# Mutating an antibody Fv against ribonuclease Sa3

The target is guanyl-specific ribonuclease Sa3.

Target sequence: MSSTPISSRATISATARSSDGLPTIREDQLPSEAQHTLNLIDAGGPFPFRRDGIVYHNNSGALPHHEDGWYHEYTVVTPGVSGRGPRRVVCGSDAACFWTADHYSTFRRIVR

Starting heavy and light chains, each numbered sequentially: VH: QITLKESGPTLVKPTQTLTLTCTVSGFSLTSSWVHWIRQPPGKALEWLGVIASRGITAYNAAFMSRLTITKDNSKNQVVLTMNNMDPVDTATYYCARSEINDYDFDYWGQGTLVTVSS VL: DIQMTQSPSSLSASVGDRVTITCKASQDIGNELAWYQQKPGKAPKLLIYDASKRATGVPDRFSGSGYGTDFTFTISSLQPEDIATYFCQQIYTLPLTFGQGTKLEIK

Backbone model:
Amino acid sequence: MSSTPISSRATISATARSSDGLPTIREDQLPSEAQHTLNLIDAGGPFPFRRDGIVYHNNSGALPHHEDGWYHEYTVVTPGVSGRGPRRVVCGSDAACFWTADHYSTFRRIVR
Amino acid sequence: QITLKESGPTLVKPTQTLTLTCTVSGFSLTSSWVHWIRQPPGKALEWLGVIASRGITAYNAAFMSRLTITKDNSKNQVVLTMNNMDPVDTATYYCARSEINDYDFDYWGQGTLVTVSS
Amino acid sequence: DIQMTQSPSSLSASVGDRVTITCKASQDIGNELAWYQQKPGKAPKLLIYDASKRATGVPDRFSGSGYGTDFTFTISSLQPEDIATYFCQQIYTLPLTFGQGTKLEIK
Repeated sequence: MSSTPISSRATISATARSSDGLPTIREDQLPSEAQHTLNLIDAGGPFPFRRDGIVYHNNSGALPHHEDGWYHEYTVVTPGVSGRGPRRVVCGSDAACFWTADHYSTFRRIVR
Repeated sequence: QITLKESGPTLVKPTQTLTLTCTVSGFSLTSSWVHWIRQPPGKALEWLGVIASRGITAYNAAFMSRLTITKDNSKNQVVLTMNNMDPVDTATYYCARSEINDYDFDYWGQGTLVTVSS
Repeated sequence: DIQMTQSPSSLSASVGDRVTITCKASQDIGNELAWYQQKPGKAPKLLIYDASKRATGVPDRFSGSGYGTDFTFTISSLQPEDIATYFCQQIYTLPLTFGQGTKLEIK
């Protein structure tokens, strides 16, 4: 990783933005639990929680606007927490995925 | 018209490998998930694991070292393999269907009693 | 793992009686609970999902309620064909876990 000219953008992943105006994060910079969730999404489950894969409605407009049913949300297991916790991956019908550590308050677009 | 039926040996000796086949009808294994559940005599049901429509499995950690679930979509069969059987594994074994991404079981097989003894 | 504690373990009632069975989860599972009926010698049958929703074809005398950790299953007017074992299941997280069952008999 990082053999591209990423070094010229030292905190680039923290300040870099996609065309939708959201900051980005590379998949390999995610917590290992989030990387595991992405693998489960690619496989189509089985997921640790029944509510993994239900619709995320994007009522706050934090993600790019699409028709209802476009986004689906998935738990990222938080070590030491017995429930779903605050961490999620949200993916759209176009396969774009977004990371949140704060229960949908802020997102980063995942670069895979 | 949706059915599941468990088949295989009813008596197994300690240390032997159990193989049970769940034969399904009325639905496709490519559009549903199939679970294995067992019930020891006089005890609660125990979930063993699931094979998803795309073939990926999840197992109960208590059993995962001895447990394999596979399927053949064209034969409508889901196969449970459990190694190193012990008398405590005596139970009625069920297969059951869930919808994709769901964990309630809308259809069950009638179950097969497997006795593990010398 | 989420432990499901069901009570009573057995119950005897008369035709027409209201029957109540309870199920307690060891942690908050929201509404993610199912109830099953298993008649002697038969496959289990899903009656209730999401704590309170009847599965297709299930008579309206069967109902469920609860949220969080405490759940109730009710038969409003017991019929002779309701002789069965009834059990709950949390559907919230893997591994899936079950109550030990309540054997219901008619007096």

All structures and binding changes here come from a computer model's assessment of each variant, not from measurement.

1. Heavy Val50 rests against target Pro46, heavy Asp102 forms a salt bridge with target Arg50, and light Glu32 pairs with target Arg50 and Arg51. What do serine in place of Val50, glutamate in place of Asp102 and tyrosine in place of Glu32 do to affinity? Prediction: They reduce it sharply from the starting design. The model cannot place this variant reliably. Losing an acid beside the arginines may matter, but the mutations cannot be judged separately.

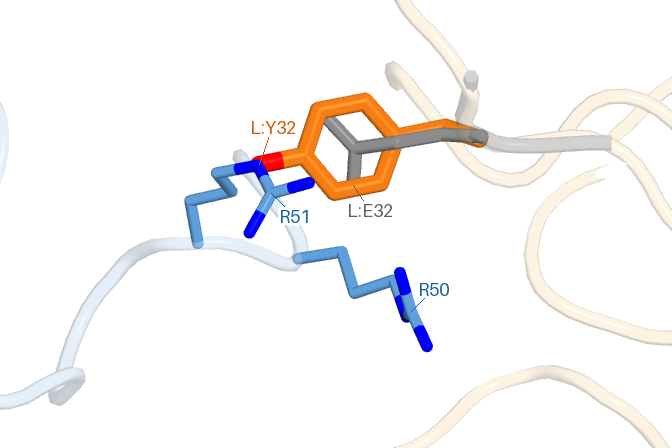
Tyrosine in place of light Glu32, overlaid on the earlier pose near target Arg50 and Arg51, with the old side chain gray, the new one orange and target residues blue. Here and below, any dashes link polar atoms that lie close in one sampled model; only those that persist from model to model count as bonds in the text.

2. Heavy Tyr103 hydrogen-bonds to the backbone of target Phe47 and lies against target Arg50. Does isoleucine in place of Tyr103 cost any binding? Prediction: Yes, a great deal is lost. Isoleucine still meets Arg50, and heavy Ile56 gains contact with target Ala43, but the hydrogen bond is gone. The tyrosine's hydroxyl, and perhaps its flat ring, seem important.

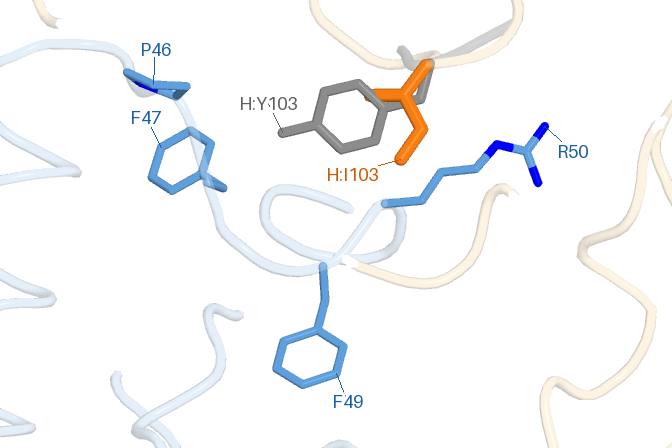
Isoleucine in place of heavy Tyr103, with target Pro46, Phe47, Phe49 and Arg50.

3. Heavy Asp104 only grazes target Arg50. How should glutamate in place of Asp104 compare with the running best? Prediction: Likely comparable, so it is not kept. The longer acid reaches Arg50 and forms a salt bridge, which may add little because other acids already surround that arginine.

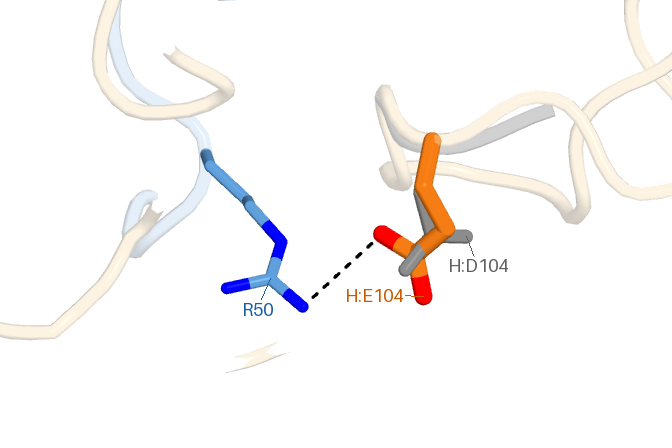
Glutamate in place of heavy Asp104, with target Arg50.

4. Light Glu32 lies against target Arg50 and Arg51 and forms salt bridges with both. What does glutamine in place of Glu32 do to affinity? Prediction: It reduces it. Glutamine touches and hydrogen-bonds to Arg50, but the salt bridges disappear, as does the hydrogen bond from light Asn31 to Arg51. Since the side chains are similar in size, the missing charge is the likely cause.

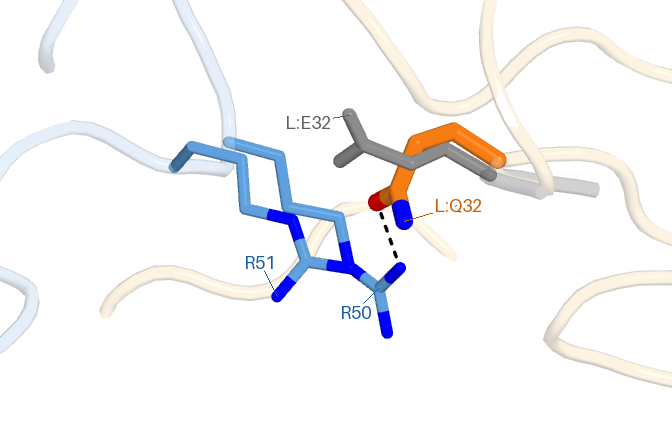
Glutamine in place of light Glu32, with target Arg50 and Arg51.

5. Heavy Trp33 touches target Pro46, and heavy Arg54 hydrogen-bonds to the backbone of target Asp42. Light Thr93 bonds to the backbone of target Pro48 and touches target Phe49. Is there a binding cost to leucine in place of both Trp33 and Arg54, with methionine in place of Thr93? Prediction: No, binding roughly holds, and the running best stays. Leu33 has no stable contact, Leu54 meets target Ala43, Met93 keeps only Phe49, and light Leu94 settles against Pro48. These positions may be tolerant, or gains may offset losses.

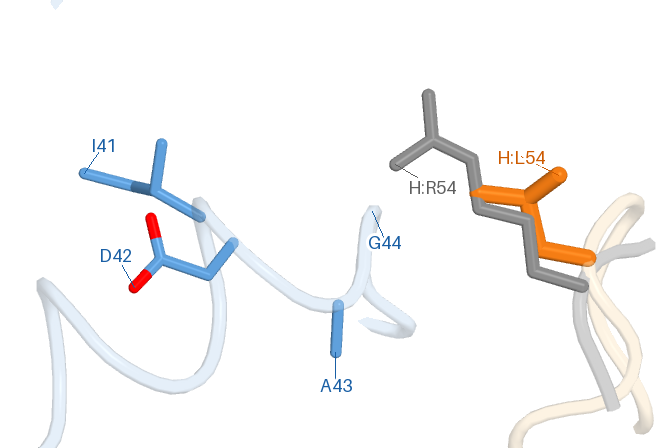
Leucine in place of heavy Arg54, with target Asp42, Ala43 and Gly44.

6. The backbone of light Leu94 hydrogen-bonds to that of target Pro48. What binding outcome is expected for proline in place of Leu94? Prediction: Likely severely impaired relative to the running best. No dependable binding arrangement emerges. Proline lacks a backbone amide hydrogen and restricts loop shape, so it probably cannot preserve that bond.

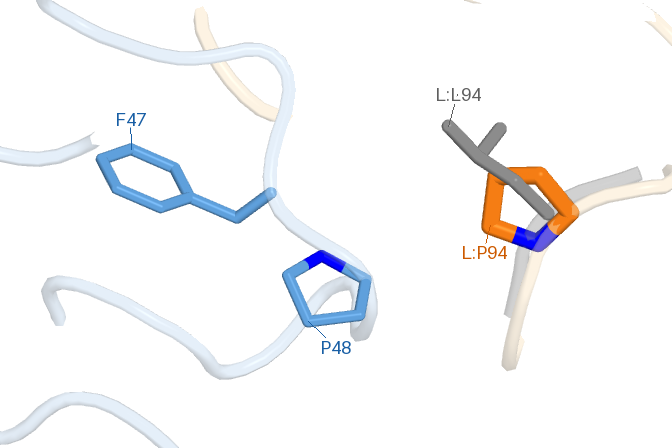
Proline in place of light Leu94, with target Phe47 and Pro48.

7. Heavy Asp102 pairs with target Arg50, light Gln27 brushes target Ser82, and light Leu94 shares a backbone hydrogen bond with target Pro48. What happens to affinity with tyrosine in place of Asp102, threonine in place of Gln27 and methionine in place of Leu94? Prediction: It falls steeply. Tyr102 scarcely reaches Arg50, Thr27 has no lasting contact, and light Asn31 loses its bond to target Arg51. Met94 keeps the backbone bond and lies against target Pro46, Phe47 and Pro48, while heavy Ile56 and Tyr103 also gain contacts. The lost polar interactions may outweigh this extra packing.

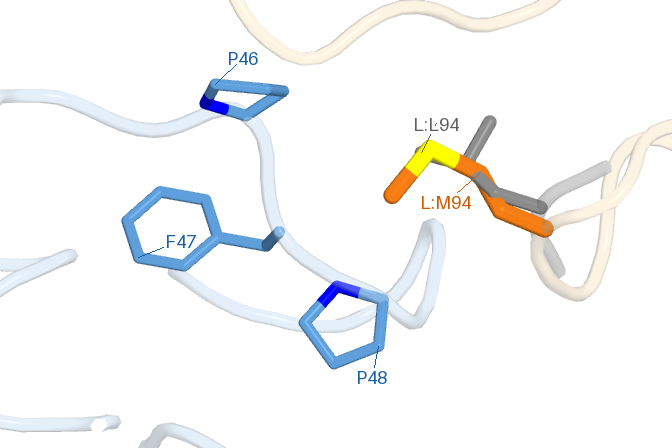
Methionine in place of light Leu94, with target Pro46, Phe47 and Pro48.

8. Heavy Asn101 makes only glancing contact with target Gly44, Phe47 and Arg50. Does threonine in place of Asn101 cost any binding? Prediction: No, binding is about the same, and the mutation is not kept. Threonine rests against Phe47, apparently too small a gain to matter.

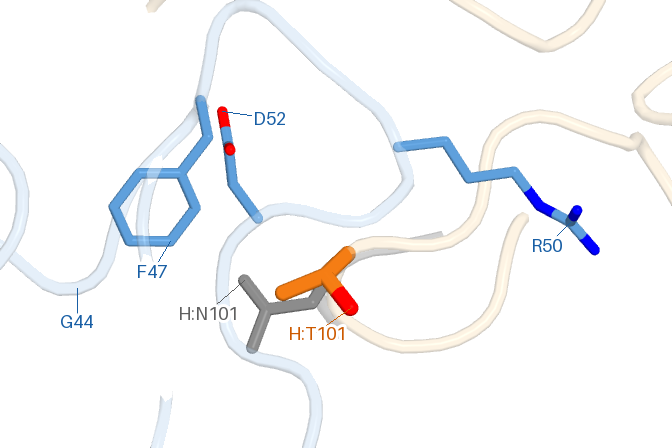
Threonine in place of heavy Asn101, with target Gly44, Phe47 and Arg50.

9. Heavy Tyr103 bonds to the backbone of target Phe47 and touches target Arg50, light Asn31 bonds to target Arg51, and light Glu32 pairs with both arginines. How should binding fare with phenylalanine in place of Tyr103, glutamine in place of Asn31 and arginine in place of Glu32? Prediction: Likely far below the running best. The modelled complex is too uncertain to show contacts. Repulsion between arginines and loss of the tyrosine hydroxyl are both plausible causes.

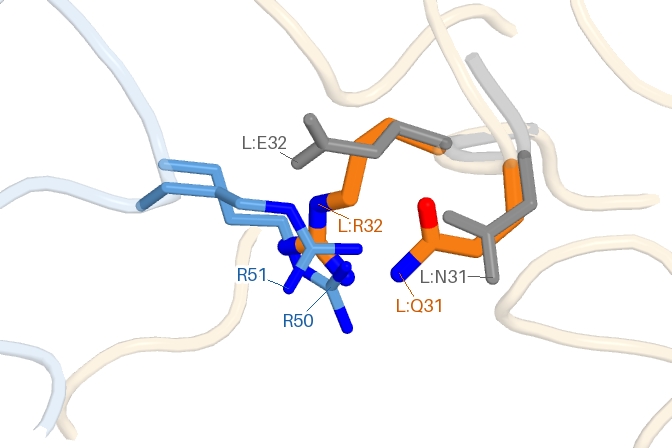
Arginine in place of light Glu32 and glutamine in place of light Asn31, overlaid on the earlier pose near target Arg50 and Arg51.

10. Light Gln27 grazes target Ser82, light Asp50 forms a salt bridge with target Arg50, and light Ile91 lies against that arginine. What do histidine in place of Gln27, glutamine in place of Asp50 and tryptophan in place of Ile91 do to affinity? Prediction: They greatly reduce it. The model finds no convincing fit, possibly because the space around Arg50 loses a negative charge while gaining a bulky ring.

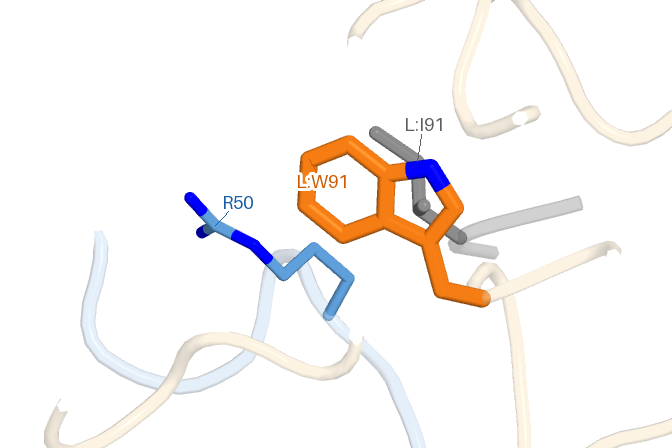
Tryptophan in place of light Ile91, with target Arg50.

11. Light Asp50 pairs with target Arg50. Light Tyr92 touches target Phe49 and bonds backbone to backbone with Arg50, as light Leu94 does with target Pro48. Do tyrosine in place of Asp50, leucine in place of Tyr92 and asparagine in place of Leu94 cost any binding? Prediction: Yes, the loss is large. The variant cannot be positioned with confidence, so the cause is unclear, though removing an acid beside Arg50 may contribute.

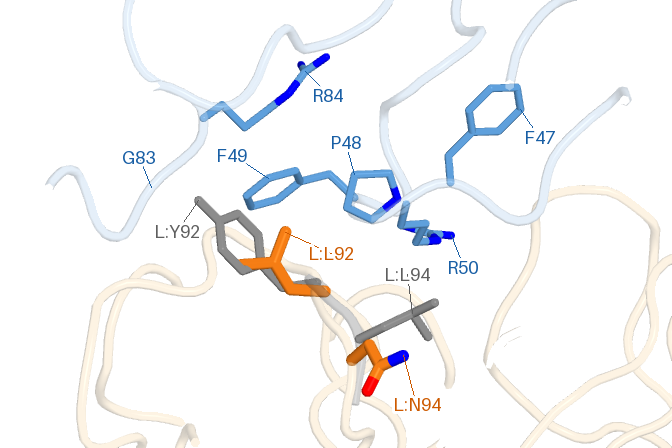
Leucine in place of light Tyr92 and asparagine in place of light Leu94, overlaid on the earlier pose near target Pro48, Phe49 and Arg50.

12. Heavy Arg54, heavy Tyr103 and light Thr93 hydrogen-bond to the target backbone at Asp42, Phe47 and Pro48, respectively. What is expected from lysine in place of Arg54, leucine in place of Tyr103 and isoleucine in place of Thr93? Prediction: Likely much weaker binding than the running best. No trustworthy contacts can be read. Variant 2 makes the missing tyrosine a suspect, without clearing the other mutations.

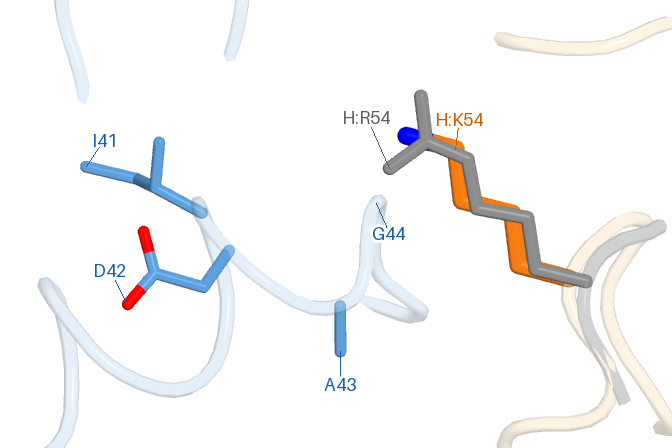
Lysine in place of heavy Arg54, overlaid on the earlier pose near target Asp42, Ala43 and Gly44.

13. Heavy Asp102 forms a salt bridge with target Arg50. What does glutamate in place of Asp102, on its own, do to affinity? Prediction: It raises it, and this variant becomes the running best. The salt bridge remains, and the longer side chain may give it better geometry. The loss in variant 1 therefore probably came from its other mutations or their combination.

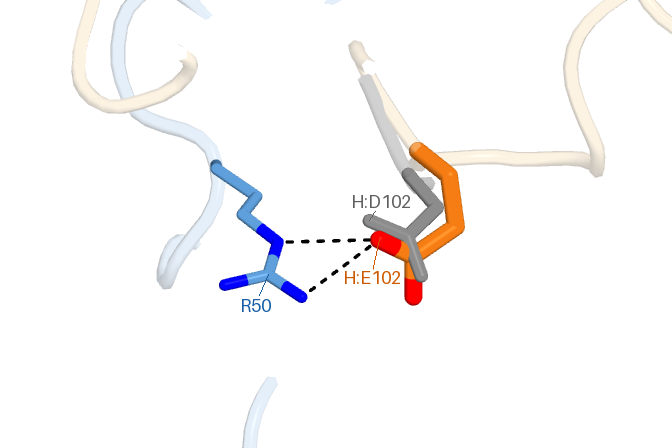
Glutamate in place of heavy Asp102, with target Arg50.

14. Heavy Ile56 sits against target Pro46. Does asparagine in place of Ile56 cost any binding? Prediction: No, it gains binding, and Asn56 is carried forward with heavy Glu102. Asparagine still touches Pro46, while heavy Arg54 loses a hydrogen bond it had been making to the backbone of target Ala43. These contacts do not explain the gain.

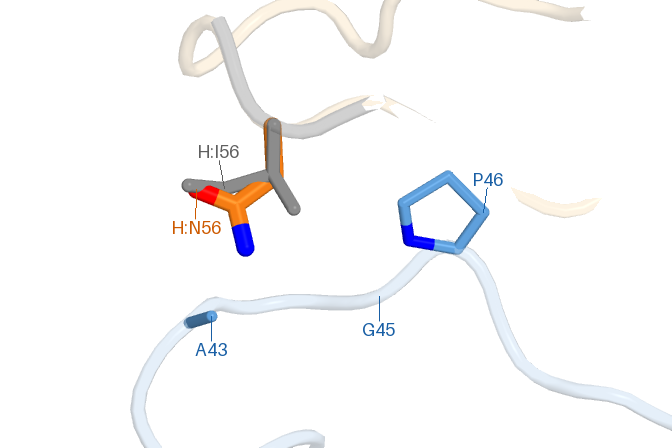
Asparagine in place of heavy Ile56, with target Ala43, Gly45 and Pro46.

15. Heavy Asn101 now rests on target Phe47, heavy Glu102 pairs with target Arg50, and light Leu94 bonds to the backbone of target Pro48. How should proline in place of Asn101, aspartate in place of Glu102 and isoleucine in place of Leu94 compare with the running best? Prediction: Likely greatly impaired. The salt bridge and backbone bond survive, and Ile94, heavy Trp33 and light Glu32 add packing, but Pro101 leaves Phe47 and only skims Arg50. Undoing variant 13 probably contributes, and proline may distort the loop.

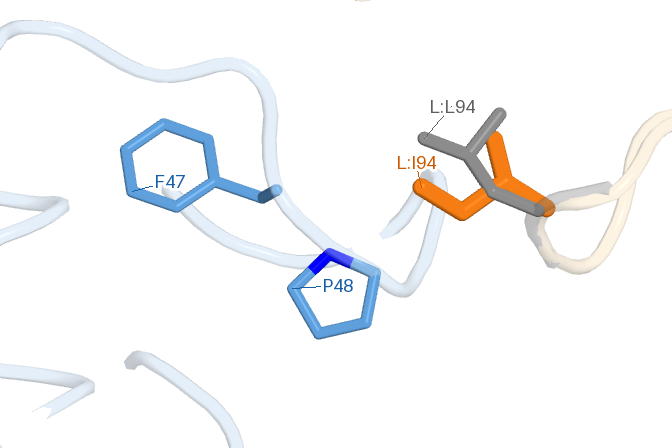
Isoleucine in place of light Leu94, with target Phe47 and Pro48.

16. Heavy Asn101 touches target Phe47, and light Glu32 pairs with target Arg50 and Arg51. Light Thr93 bonds to the backbone of target Pro48 and touches target Phe49. What do glutamine in place of Asn101, aspartate in place of Glu32 and valine in place of Thr93 do to affinity? Prediction: They raise it, and all three join the running best. Gln101 still touches Phe47 and adds hydrogen bonds to the backbones of Phe47 and Phe49. Asp32 keeps the salt bridges. Val93 retains Phe49 but gives up the bond to Pro48, against which light Leu94 now packs. Glutamine's longer reach may help, though its share is not isolated.

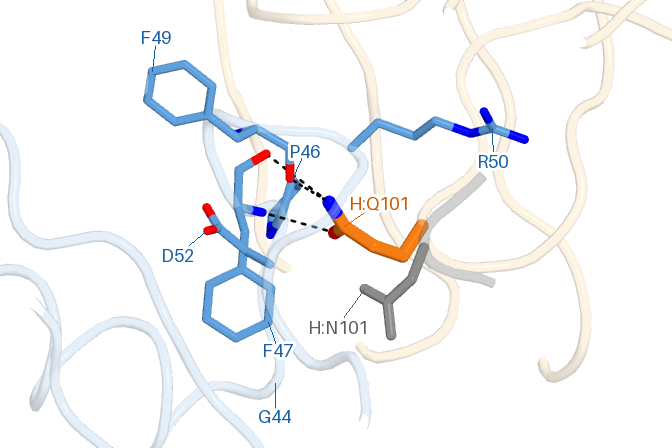
Glutamine in place of heavy Asn101, with target Phe47, Phe49 and Arg50.

17. Heavy Asn56 now bonds to the backbone of target Gly45, and heavy Ala58 touches target Pro46. Light Tyr92 lies against target Phe49 and shares a backbone bond with target Arg50. Do phenylalanine in place of Asn56, leucine in place of Ala58 and isoleucine in place of Tyr92 cost any binding? Prediction: Yes, much is lost. Phe56 meets target Ala43, Leu58 touches target Pro46 and Phe47, and Ile92 keeps only the backbone bond. The new packing apparently cannot replace the Gly45 bond and the aromatic contact with Phe49.

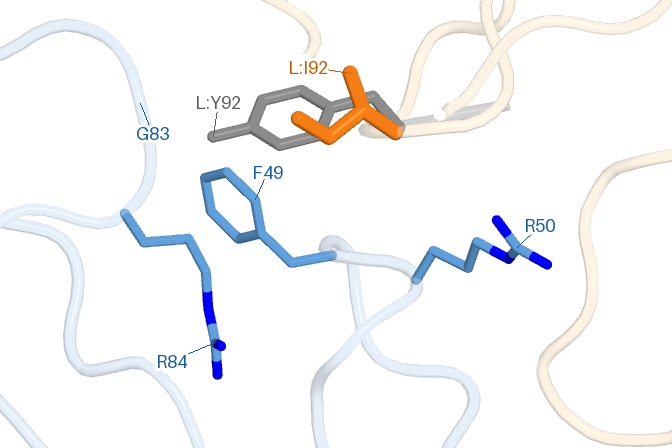
Isoleucine in place of light Tyr92, with target Phe49 and Arg50.

The overall best is variant 16, with a confidently modelled interface and far better predicted binding than the start. It carries heavy Asn56, Gln101 and Glu102, and light Asp32 and Val93.

Final sequences: VH: QITLKESGPTLVKPTQTLTLTCTVSGFSLTSSWVHWIRQPPGKALEWLGVIASRGNTAYNAAFMSRLTITKDNSKNQVVLTMNNMDPVDTATYYCARSEIQEYDFDYWGQGTLVTVSS VL: DIQMTQSPSSLSASVGDRVTITCKASQDIGNDLAWYQQKPGKAPKLLIYDASKRATGVPDRFSGSGYGTDFTFTISSLQPEDIATYFCQQIYVLPLTFGQGTKLEIK

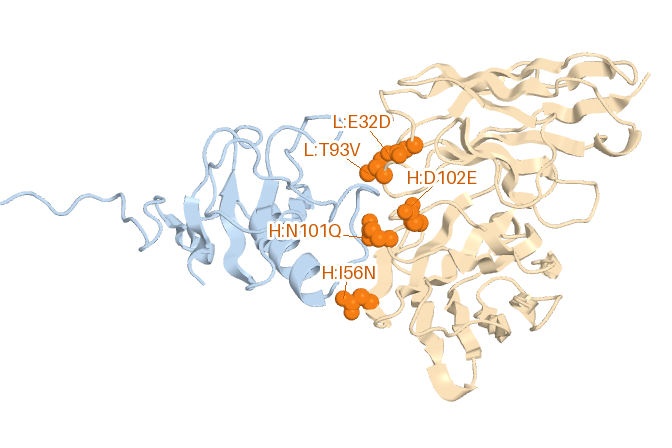
The whole final complex, with the target pale blue, the binder pale orange and side chains that differ from the start as orange spheres.

The predictions favor a binder that meets target Arg50 and Arg51 with acids. Heavy 102 does better with glutamate than aspartate, and light 32 accepts either acid but suffers with neutral glutamine. Light Asp50 also pairs with Arg50, though it is changed only alongside other mutations. A further salt bridge from heavy 104 brings no clear benefit.

Along target Gly45 to Arg50, the predictions favor hydrogen bonds to the backbone. These come from tyrosine at heavy 103, the amide side chains of heavy Asn56 and Gln101, and the main chain of light 92 and 94. Nonpolar packing completes the site, with heavy Trp33, Val50, Ala52 and Ala58 around target Pro46, light Tyr92 and Val93 against target Phe49, and light Ile91 against target Arg50. Heavy 33 and 54 and light 93 appear more adaptable.

The predictions disfavor removing the acids around the arginines, replacing heavy Tyr103 with an aliphatic residue, and putting proline at light 94. Extra hydrophobic contact should not be expected to make up for losing those central polar interactions.